# A minibinder for the YiaC acetyltransferase

The target is YiaC, a peptidyl-lysine N-acetyltransferase from *Escherichia coli*.

Target sequence: MIREAQRSELPAILELWLESTTWGHPFIKANYWRDCIPLVRDAYLANAQNWVWEEDGKLLGFVSIMEGRFLAAMFVAPKAVRRGIGKALMQYVQQRHPHLMLEVYQKNQPAINFYQAQGFHIVDCAWQDETQLPTWIMSWPVVQTL

Starting design, the first working design: MSEYLKRLGLTEEDLSEYFEAQRRFLEEGGTPEEFFDLMKKNPKTAPAFERFFLGYANSASAQ

Predicted complex (target, then binder):
Amino acid sequence: MIREAQRSELPAILELWLESTTWGHPFIKANYWRDCIPLVRDAYLANAQNWVWEEDGKLLGFVSIMEGRFLAAMFVAPKAVRRGIGKALMQYVQQRHPHLMLEVYQKNQPAINFYQAQGFHIVDCAWQDETQLPTWIMSWPVVQTL
Amino acid sequence: MSEYLKRLGLTEEDLSEYFEAQRRFLEEGGTPEEFFDLMKKNPKTAPAFERFFLGYANSASAQ
């Protein structure tokens, strides 16, 4: 079930983020993500619109939107992957936001494939100085009015 | 946190001022998208905030 997160749930979302981002980024040292905790907790999650997938009192996925257009985070618990949770969360926010942008590591091919299947396309590349790895900037929808 | 923001050319004060101004804008009936569009009209700060809001590279586990 998808619903808006409560402020009291932000610590649980942070734990889900840490587990899932560490699992999904084996090419990045786990300590990097732990060092990011204050930034993610205080600057991103605290100031984002957050939605969760909940089952039986457990949060199995979340999505964060900032400024009505930036998909700043989307994660599904490792034990809950391949159940369509990510697709459902994506469709939920796509129905509510006319345009979305995101950044994804180029080495994260499963995530790139997922975003392309959801209608995102690569529009630029960037360099992440903190990890010394290249990323893609992806946008949805495909430009239709130009 | 301070080091990451500095690399983007931002301070913690810049973020605080941004979100305080946004809160007031939203209270008057605006939207976060409209607020960011107004902020983008300042080309000196817009790239840094855009880079910040893209956040860390996302990972969607296989669905």

Every structure and every verdict on binding below was computed; none was measured in an experiment.

## Helix 1 and the acidic loop

The first mutant joined two swaps, p.Arg7Lys/p.Phe19Glu, and it ranked far lower than the working design, which stayed in place. Arg7, on binder helix 1, had rested on target Asp129 and formed a salt bridge with target Glu130. Phe19, on helix 2, had packed against target Asn47. The model could no longer place either new side chain reliably. Lysine keeps arginine's positive charge, whereas glutamate puts a charge where an aromatic ring had been, probably the harsher change, but the pair cannot be separated.

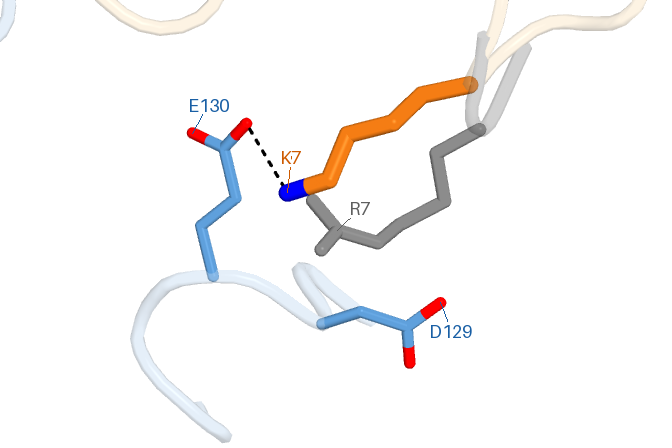
Close-up of p.Arg7Lys near target Asp129 and Glu130, with the old side chain in gray, the new one in orange and the target's residues in blue. Here and below, any dashes link polar atoms that lie close in one sampled model; a bond that most other predictions lack is treated as absent in the text.

The next mutant was p.Arg7Glu/p.Ser61Pro, and its predicted affinity was essentially unchanged, so the working design stood. Glu7 still lay against target Asp129, now as a like charge, and the salt bridge to Glu130 was gone. In the C-terminal loop, Ser61 had only grazed target Trp23, Val76 and Val81; Pro61 packed on target Ala111. Nearby, binder Ala62 gained contact with target Gly86, and Gln63 with target Arg82. These small gains may have offset the poorer charge match.

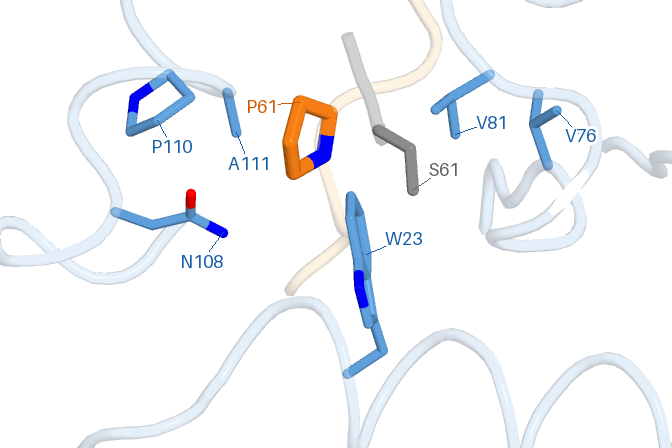
Close-up of p.Ser61Pro beside target Trp23, Val76, Val81, Asn108, Pro110 and Ala111.

## Helices 3 and 4 across the sheet

With p.Asp37Glu/p.Phe53Pro, the mutant was a far poorer predicted binder, and the working design was kept. Asp37, on helix 3, had formed a salt bridge with target Arg69. Phe53, on helix 4, had packed on target Met66, Glu67 and Phe70. Neither replacement had a dependable position in the model. Glutamate preserves the charge, while proline removes an aromatic side chain and fits poorly inside a helix; that makes proline the likelier cause, though the test did not isolate it.

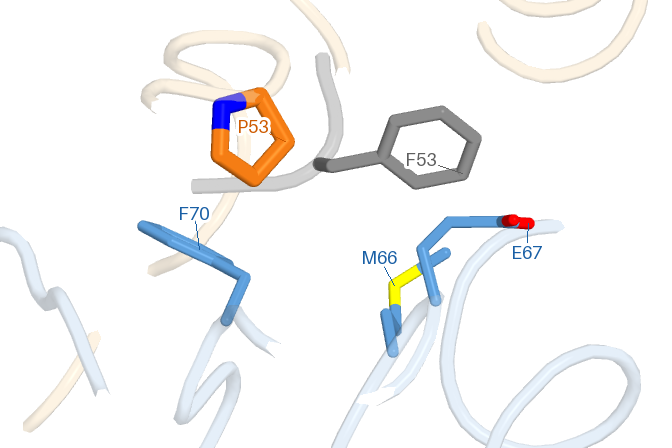
Close-up of p.Phe53Pro by target Met66, Glu67 and Phe70.

The swaps p.Tyr56Met/p.Gln63Glu gave a mutant that scored level with the working design, which was retained. Tyr56, on helix 4, had touched target Tyr32, Cys36, Leu39, Val40 and Tyr44; Met56 kept only Val40 and Tyr44. At the tail, Gln63 lost its backbone-to-backbone hydrogen bond with target Arg82, and Glu63 merely brushed that residue. Methionine is still large and greasy, which may be why the smaller contact set cost nothing visible.

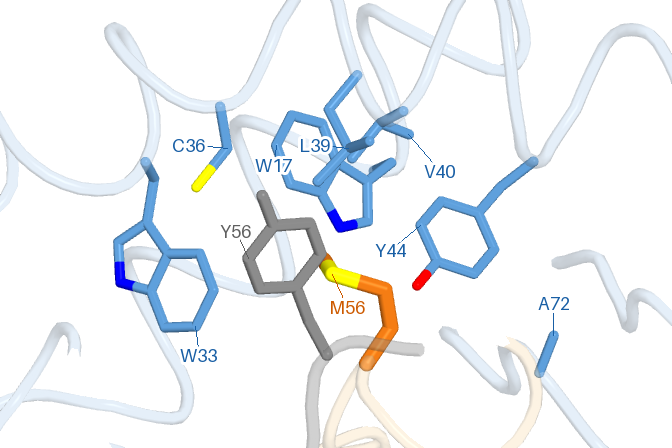
Close-up of p.Tyr56Met among target Trp17, Trp33, Cys36, Leu39, Val40, Tyr44 and Ala72.

## From helix 2 to the C-terminal tail

The mutant p.Phe19Met/p.Arg51Glu scored below the working design, so it was not carried forward. Met19 still packed on target Asn47, as Phe19 had. On helix 4, Arg51 had formed a salt bridge with target Glu103; Glu51 held no lasting contact. Reversing the charge opposite an acidic residue plausibly hurt, but the loss of the aromatic ring at 19 could have contributed. Binder Arg7 gained a salt bridge with target Asp129, evidently not enough to compensate.

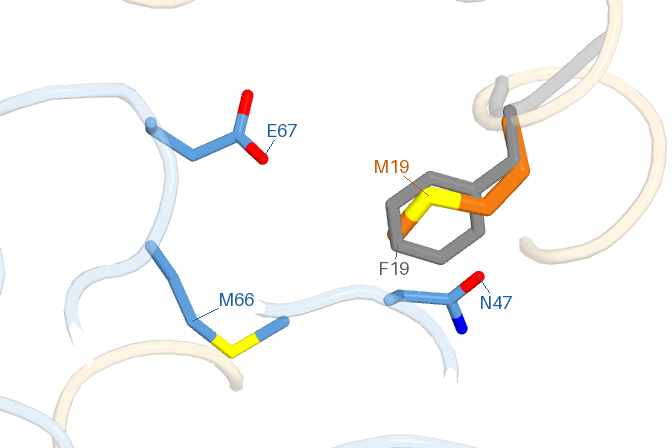
Close-up of p.Phe19Met with target Asn47, Met66 and Glu67.

Swapping p.Arg7Ser/p.Ala57Pro left the mutant's predicted rank about where the working design's was, and the latter remained. Ser7 was too short to keep the contacts with target Asp129 and Glu130. Ala57, on helix 4, had packed on target Glu103; Pro57 instead met target Trp17, Trp33 and Val40. Binder Arg51 also gained a side-chain hydrogen bond to the backbone of target Trp127. The new contacts may have balanced the lost charge pairing.

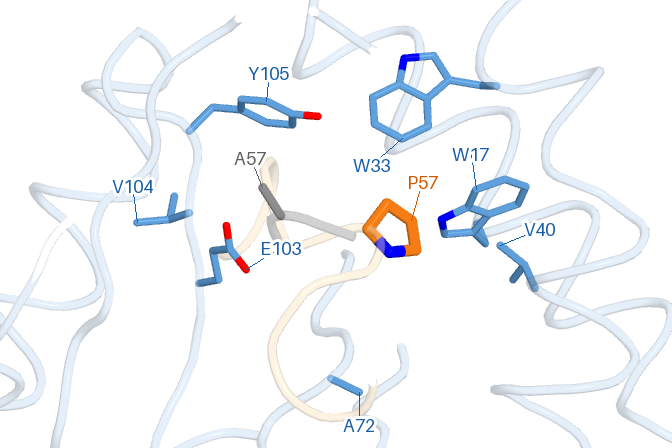
Close-up of p.Ala57Pro near target Trp17, Trp33, Val40, Ala72, Glu103, Val104 and Tyr105.

In the C-terminal loop, p.Ala60Leu/p.Ser61Thr made a mutant that was no better and no worse a predicted binder, and the working design stayed. Ala60 had packed on target Met74, Phe114 and Tyr115, while Leu60 packed on target Phe75. Thr61 grazed only target Val76. The bulkier leucine exchanged one greasy neighborhood for another, a likely reason for the even result.

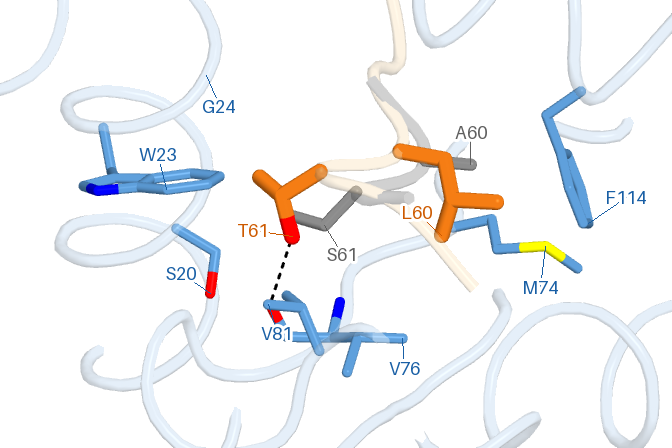
Close-up of p.Ala60Leu and p.Ser61Thr with target Ser20, Trp23, Gly24, Met74, Val76, Val81 and Phe114.

## The start of helix 1 at Leu39

The mutant p.Glu3Ala/p.Tyr4Phe ranked higher than the working design and replaced it. Both residues sit on helix 1. Glu3 had made no steady contact, and Ala3 just grazed target Glu130. Phe4 kept Tyr4's packing on target Leu39 and Glu130. Around them, binder Leu5 came to rest on Leu39 and Arg7 gained a hydrogen bond to target Gln128, while Met1 left Leu39. Removing a negative charge near Glu130 may have helped, but the two swaps were never tested apart.

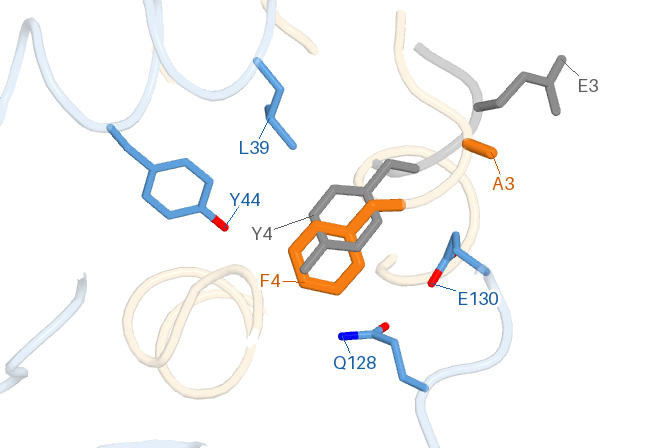
Close-up of p.Tyr4Phe and p.Glu3Ala by target Leu39, Tyr44, Gln128 and Glu130.

On this new working design, p.Leu5Val/p.Arg7Gln produced a mutant with predicted affinity much the same, so nothing was carried forward. Val5, shorter than leucine, barely reached target Leu39. Gln7 still packed on target Asp129 but lost the hydrogen bond to Gln128 and the salt bridges to Asp129 and Glu130. Binder Phe4 gave up its packing on Glu130 and gained a backbone hydrogen bond to it. The contacts thinned without a matching drop in rank, which they do not explain.

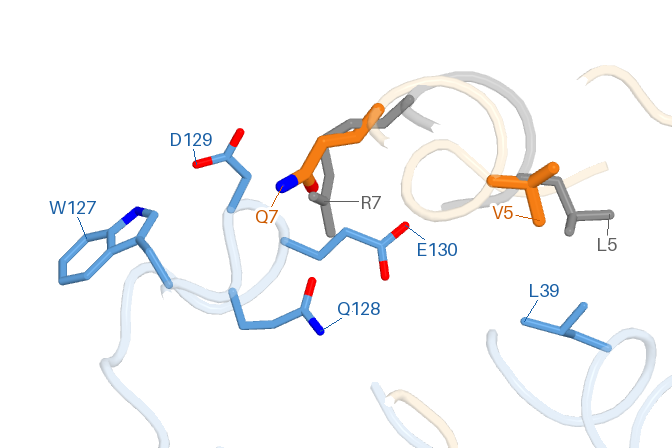
Close-up of p.Arg7Gln and p.Leu5Val near target Leu39, Trp127, Gln128, Asp129 and Glu130.

## Arg69, Glu103 and the helix 2 aromatic

With p.Glu33Ser/p.Asn58Ser, the mutant scored above the working design and took its place. On helix 3, Glu33 had a salt bridge with target Arg69; Ser33 exchanged it for a side-chain hydrogen bond and kept the backbone one. On helix 4, Asn58 had bonded to the backbone of target Leu71 and packed on Ala73. Ser58 packed on target Glu103 and Tyr105 instead, keeping its backbone-to-backbone bond with Glu103. The smaller serine may fit more closely there, but which swap mattered is unknown.

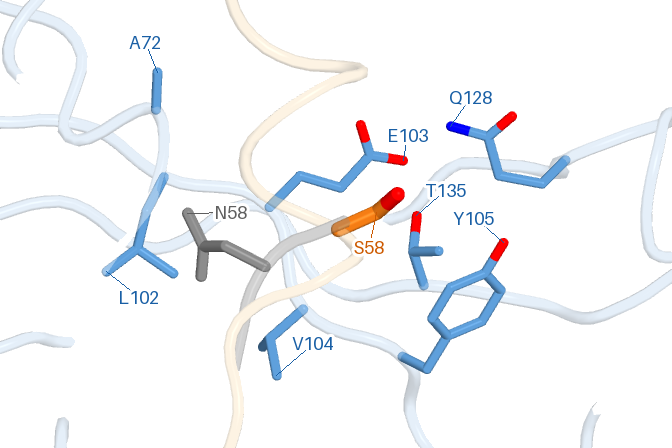
Close-up of p.Asn58Ser with target Ala72, Leu102, Glu103, Val104, Tyr105, Gln128 and Thr135.

The mutant p.Phe19Met/p.Phe35Tyr was a far poorer predicted binder than the updated working design, which stood. Phe19 had packed on target Asn47 and Met66. Phe35, on helix 3, had only skimmed target Glu67. The model gave neither new side chain a trustworthy position, so contacts cannot apportion the loss. Methionine at 19 had also been part of an earlier, milder setback, which hints that the aromatic ring matters there.

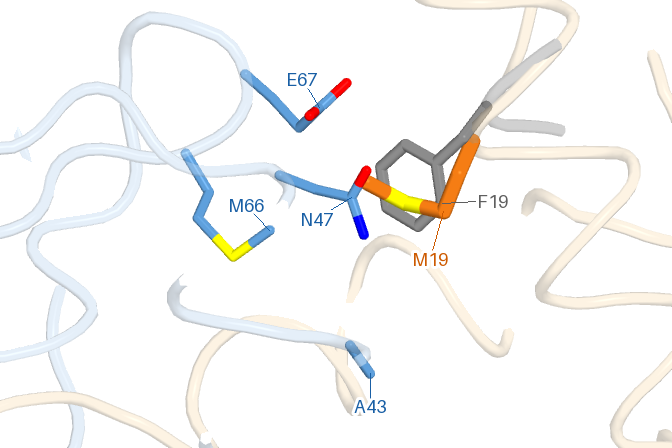
Close-up of p.Phe19Met, laid onto the earlier design's pose, beside target Ala43, Asn47, Met66 and Glu67.

## Tyr56 and its neighbors

Pairing p.Tyr56Phe/p.Ser59Ala gave a mutant whose rank barely moved, and the working design was kept. Tyr56 had packed on target Val40, Tyr44, Ala72 and Ala73; Phe56 kept the first two and added Trp17. Ser59, also on helix 4, had touched target Trp33 and made a backbone hydrogen bond to Thr21, whereas Ala59 packed on target Phe75. Phenylalanine retains the aromatic ring, so the hydroxyl at 56 seems dispensable.

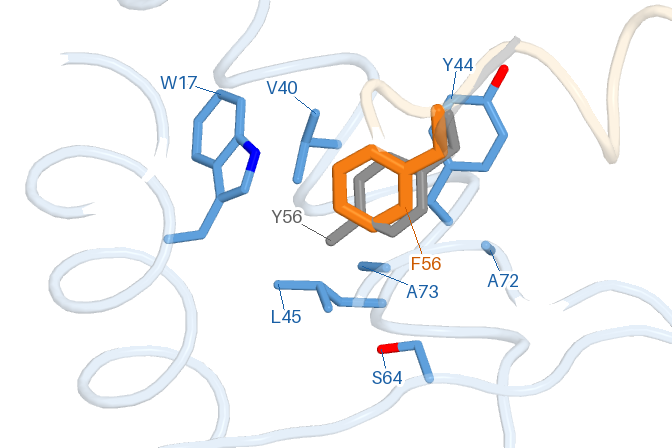
Close-up of p.Tyr56Phe near target Trp17, Val40, Tyr44, Leu45, Ser64, Ala72 and Ala73.

The same swap returned in p.Pro32Ala/p.Tyr56Phe, and this mutant too was on a par with the working design, which did not change. Ala32, on helix 3, still packed on target Glu67, just as Pro32 had. Phe56 this time met target Trp33, Cys36, Leu39, Val40 and Tyr44. Its ring again found greasy and aromatic company, consistent with the steady prediction.

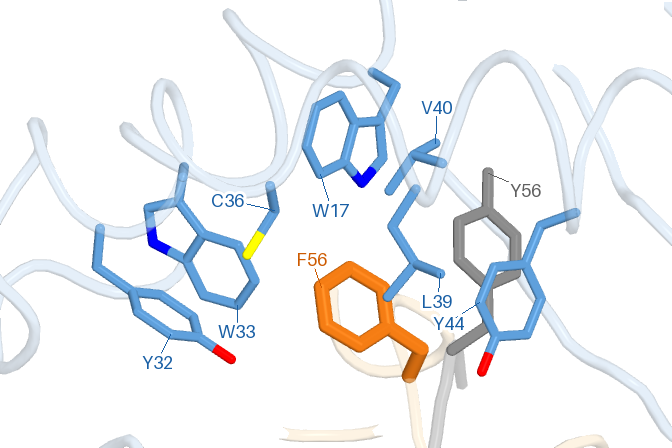
Close-up of p.Tyr56Phe by target Trp17, Tyr32, Trp33, Cys36, Leu39, Val40 and Tyr44.

## Around Glu67 and Arg69

The mutant p.Gln22Arg/p.Glu50Lys ranked lower than the working design and was set aside. Gln22, on helix 2, had hydrogen-bonded to target Glu67. Arg22 formed a salt bridge with Glu67 and a side-chain hydrogen bond to the backbone of target Asn47. On helix 4, Lys50 packed on target Phe70 and Met101, where Glu50 had hardly met Phe70. Elsewhere, binder Leu5 lost Leu39 and Phe19 lost Met66. The added local contacts do not explain the poorer result; those losses may.

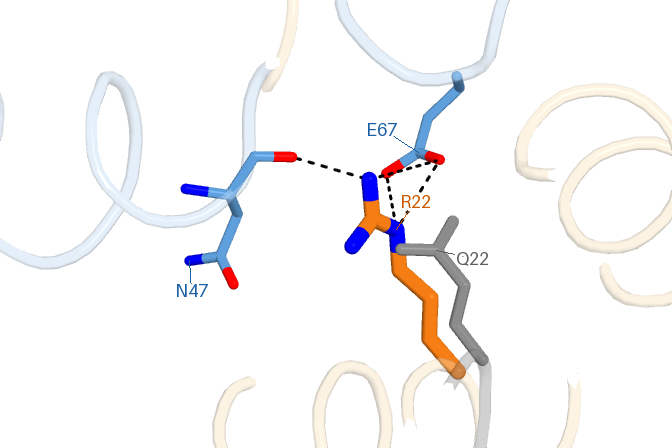
Close-up of p.Gln22Arg with target Asn47 and Glu67.

For p.Ser33Leu/p.Phe53Met, the mutant's predicted affinity fell far below that of the working design, which remained. Leu33 packed on target Gly68 and Arg69 but lost both hydrogen bonds to Arg69. Met53 kept all three of Phe53's neighbors, target Met66, Glu67 and Phe70. Binder Asp37 also lost its salt bridge with Arg69, and Ser58 its backbone bond with Glu103. A greasy side chain beside a charged arginine is a plausible fault, though losing the ring at 53 may have mattered too.

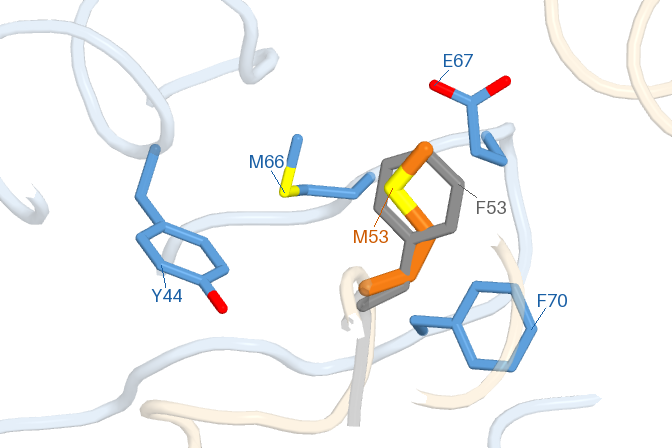
Close-up of p.Phe53Met near target Tyr44, Met66, Glu67 and Phe70.

The two helix 4 swaps p.Glu50Asn/p.Tyr56Glu yielded a mutant that scored far below the working design, so that design was retained. Glu50 had scarcely touched target Phe70, while Tyr56 had packed on target Val40, Tyr44, Ala72 and Ala73. The model placed neither replacement dependably. Since methionine and phenylalanine had been tolerated at 56, glutamate's charge in that greasy setting is the likelier problem.

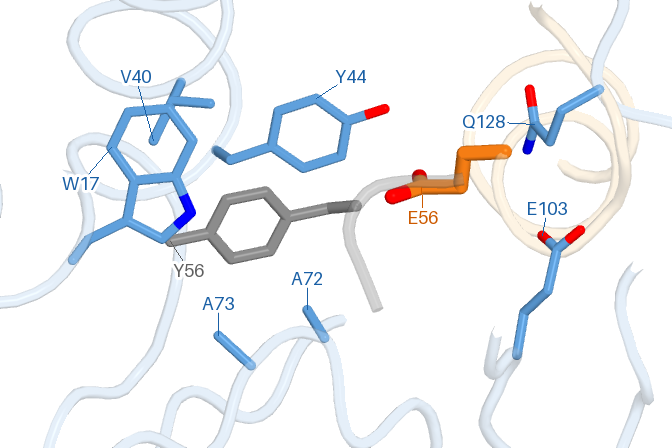
Close-up of p.Tyr56Glu, laid onto the earlier design's pose, by target Trp17, Val40, Tyr44, Ala72, Ala73, Glu103 and Gln128.

Next, p.Phe36Asp/p.Ala62Val made the mutant a poorer predicted binder, and the working design stayed. Phe36, on helix 3, had packed on target Glu67, Arg69 and Phe70. Asp36 gained a salt bridge with Arg69 but lost Phe70 and sat near the like charge of Glu67. In the tail, Val62 picked up target Met74 and Phe114, where Ala62 had no steady contact. Ser33 lost its hydrogen bonds to Arg69. Exchanging the ring for a charge probably cost more than the valine returned.

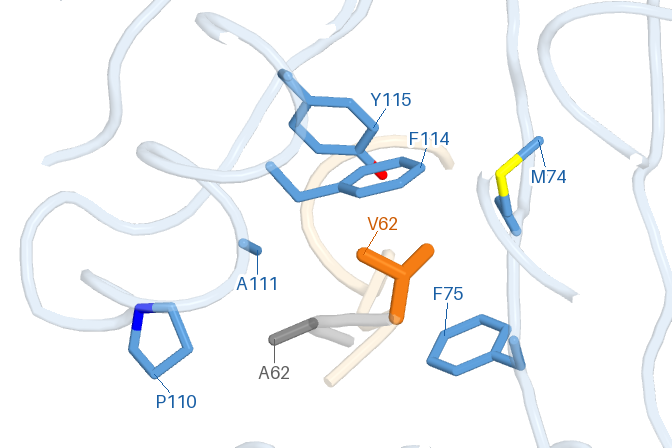
Close-up of p.Ala62Val beside target Met74, Phe75, Pro110, Ala111, Phe114 and Tyr115.

The mutant p.Gln22Arg/p.Ser59Ala came out below the working design, which was left unchanged. Arg22 made the same salt bridge with target Glu67 and the same bond to the backbone of Asn47 as before. Ala59 kept Ser59's backbone hydrogen bond to target Thr21 and its packing on Trp33. Because alanine at 59 had earlier been neutral alongside another swap, arginine at 22 is the likelier burden, despite its favorable charge pairing.

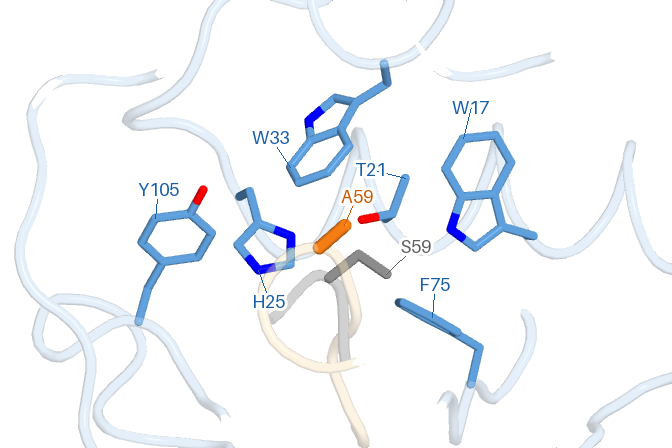
Close-up of p.Ser59Ala near target Trp17, Thr21, His25, Trp33, Phe75 and Tyr105.

On helix 2, p.Tyr18Lys/p.Gln22Asn gave a mutant that ranked far lower than the working design, and neither swap was kept. Tyr18 had packed on target Glu67 and hydrogen-bonded to it; Gln22 had made a second hydrogen bond to the same residue. Neither new side chain could be placed with confidence. Lysine could in principle pair with Glu67, but it lacks the tyrosine ring, and asparagine is shorter than glutamine. Either change could be responsible.

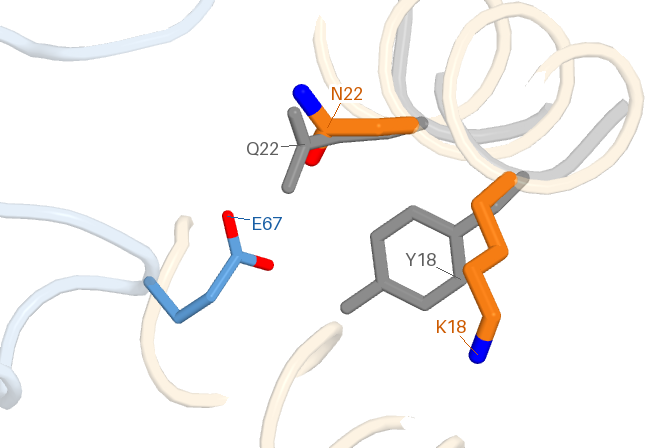
Close-up of p.Gln22Asn and p.Tyr18Lys, laid onto the earlier design's pose, with target Glu67.

## The whole interface

The overall best was the working design carrying p.Glu3Ala/p.Tyr4Phe/p.Glu33Ser/p.Asn58Ser, a better predicted binder than the starting design.

Final design: MSAFLKRLGLTEEDLSEYFEAQRRFLEEGGTPSEFFDLMKKNPKTAPAFERFFLGYASSASAQ

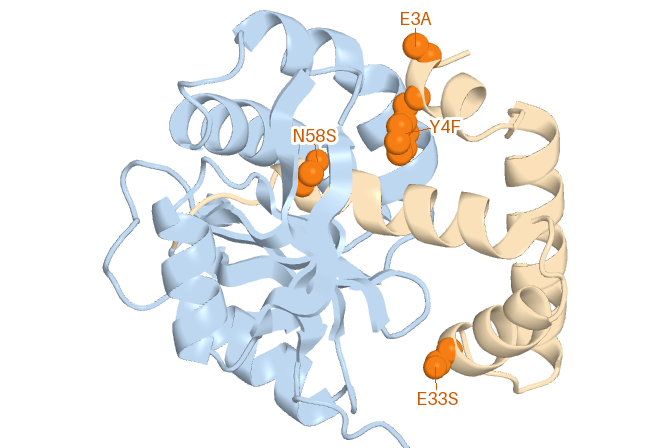
The whole final complex, with the target in pale blue, the binder in pale orange and the side chains that differ from the start as orange spheres.

## What YiaC wants from a binder

The predictions favor a greasy, largely aromatic core. Position 56 needs a large nonpolar side chain: tyrosine, phenylalanine and methionine all served against target Val40 and Tyr44, while the mutant with glutamate fared far worse. Phenylalanine looks best kept at 19, 36 and 53, facing Asn47, Met66, Glu67, Arg69 and Phe70, although every swap there came with another.

Around that core, polar groups should suit their partners. Tyr18 and Gln22 are worth keeping at target Glu67; arginine at 22 accompanied a poorer prediction twice, even with a salt bridge. Serine at 33 suits Arg69 better than leucine appears to, and Arg51 is a sensible match for Glu103. Serine at 58 and the Ala3/Phe4 pair belonged to improved mutants, but their separate contributions are unknown.

Position 7 is more forgiving than its salt bridges suggest, since glutamate, serine and glutamine all held level in their pairs. The tail, from 60 to 63, also tolerated several changes. What to avoid, on these predictions, is a charge in the greasy core, proline at 53, and trusting one new contact to outweigh a disturbed interface.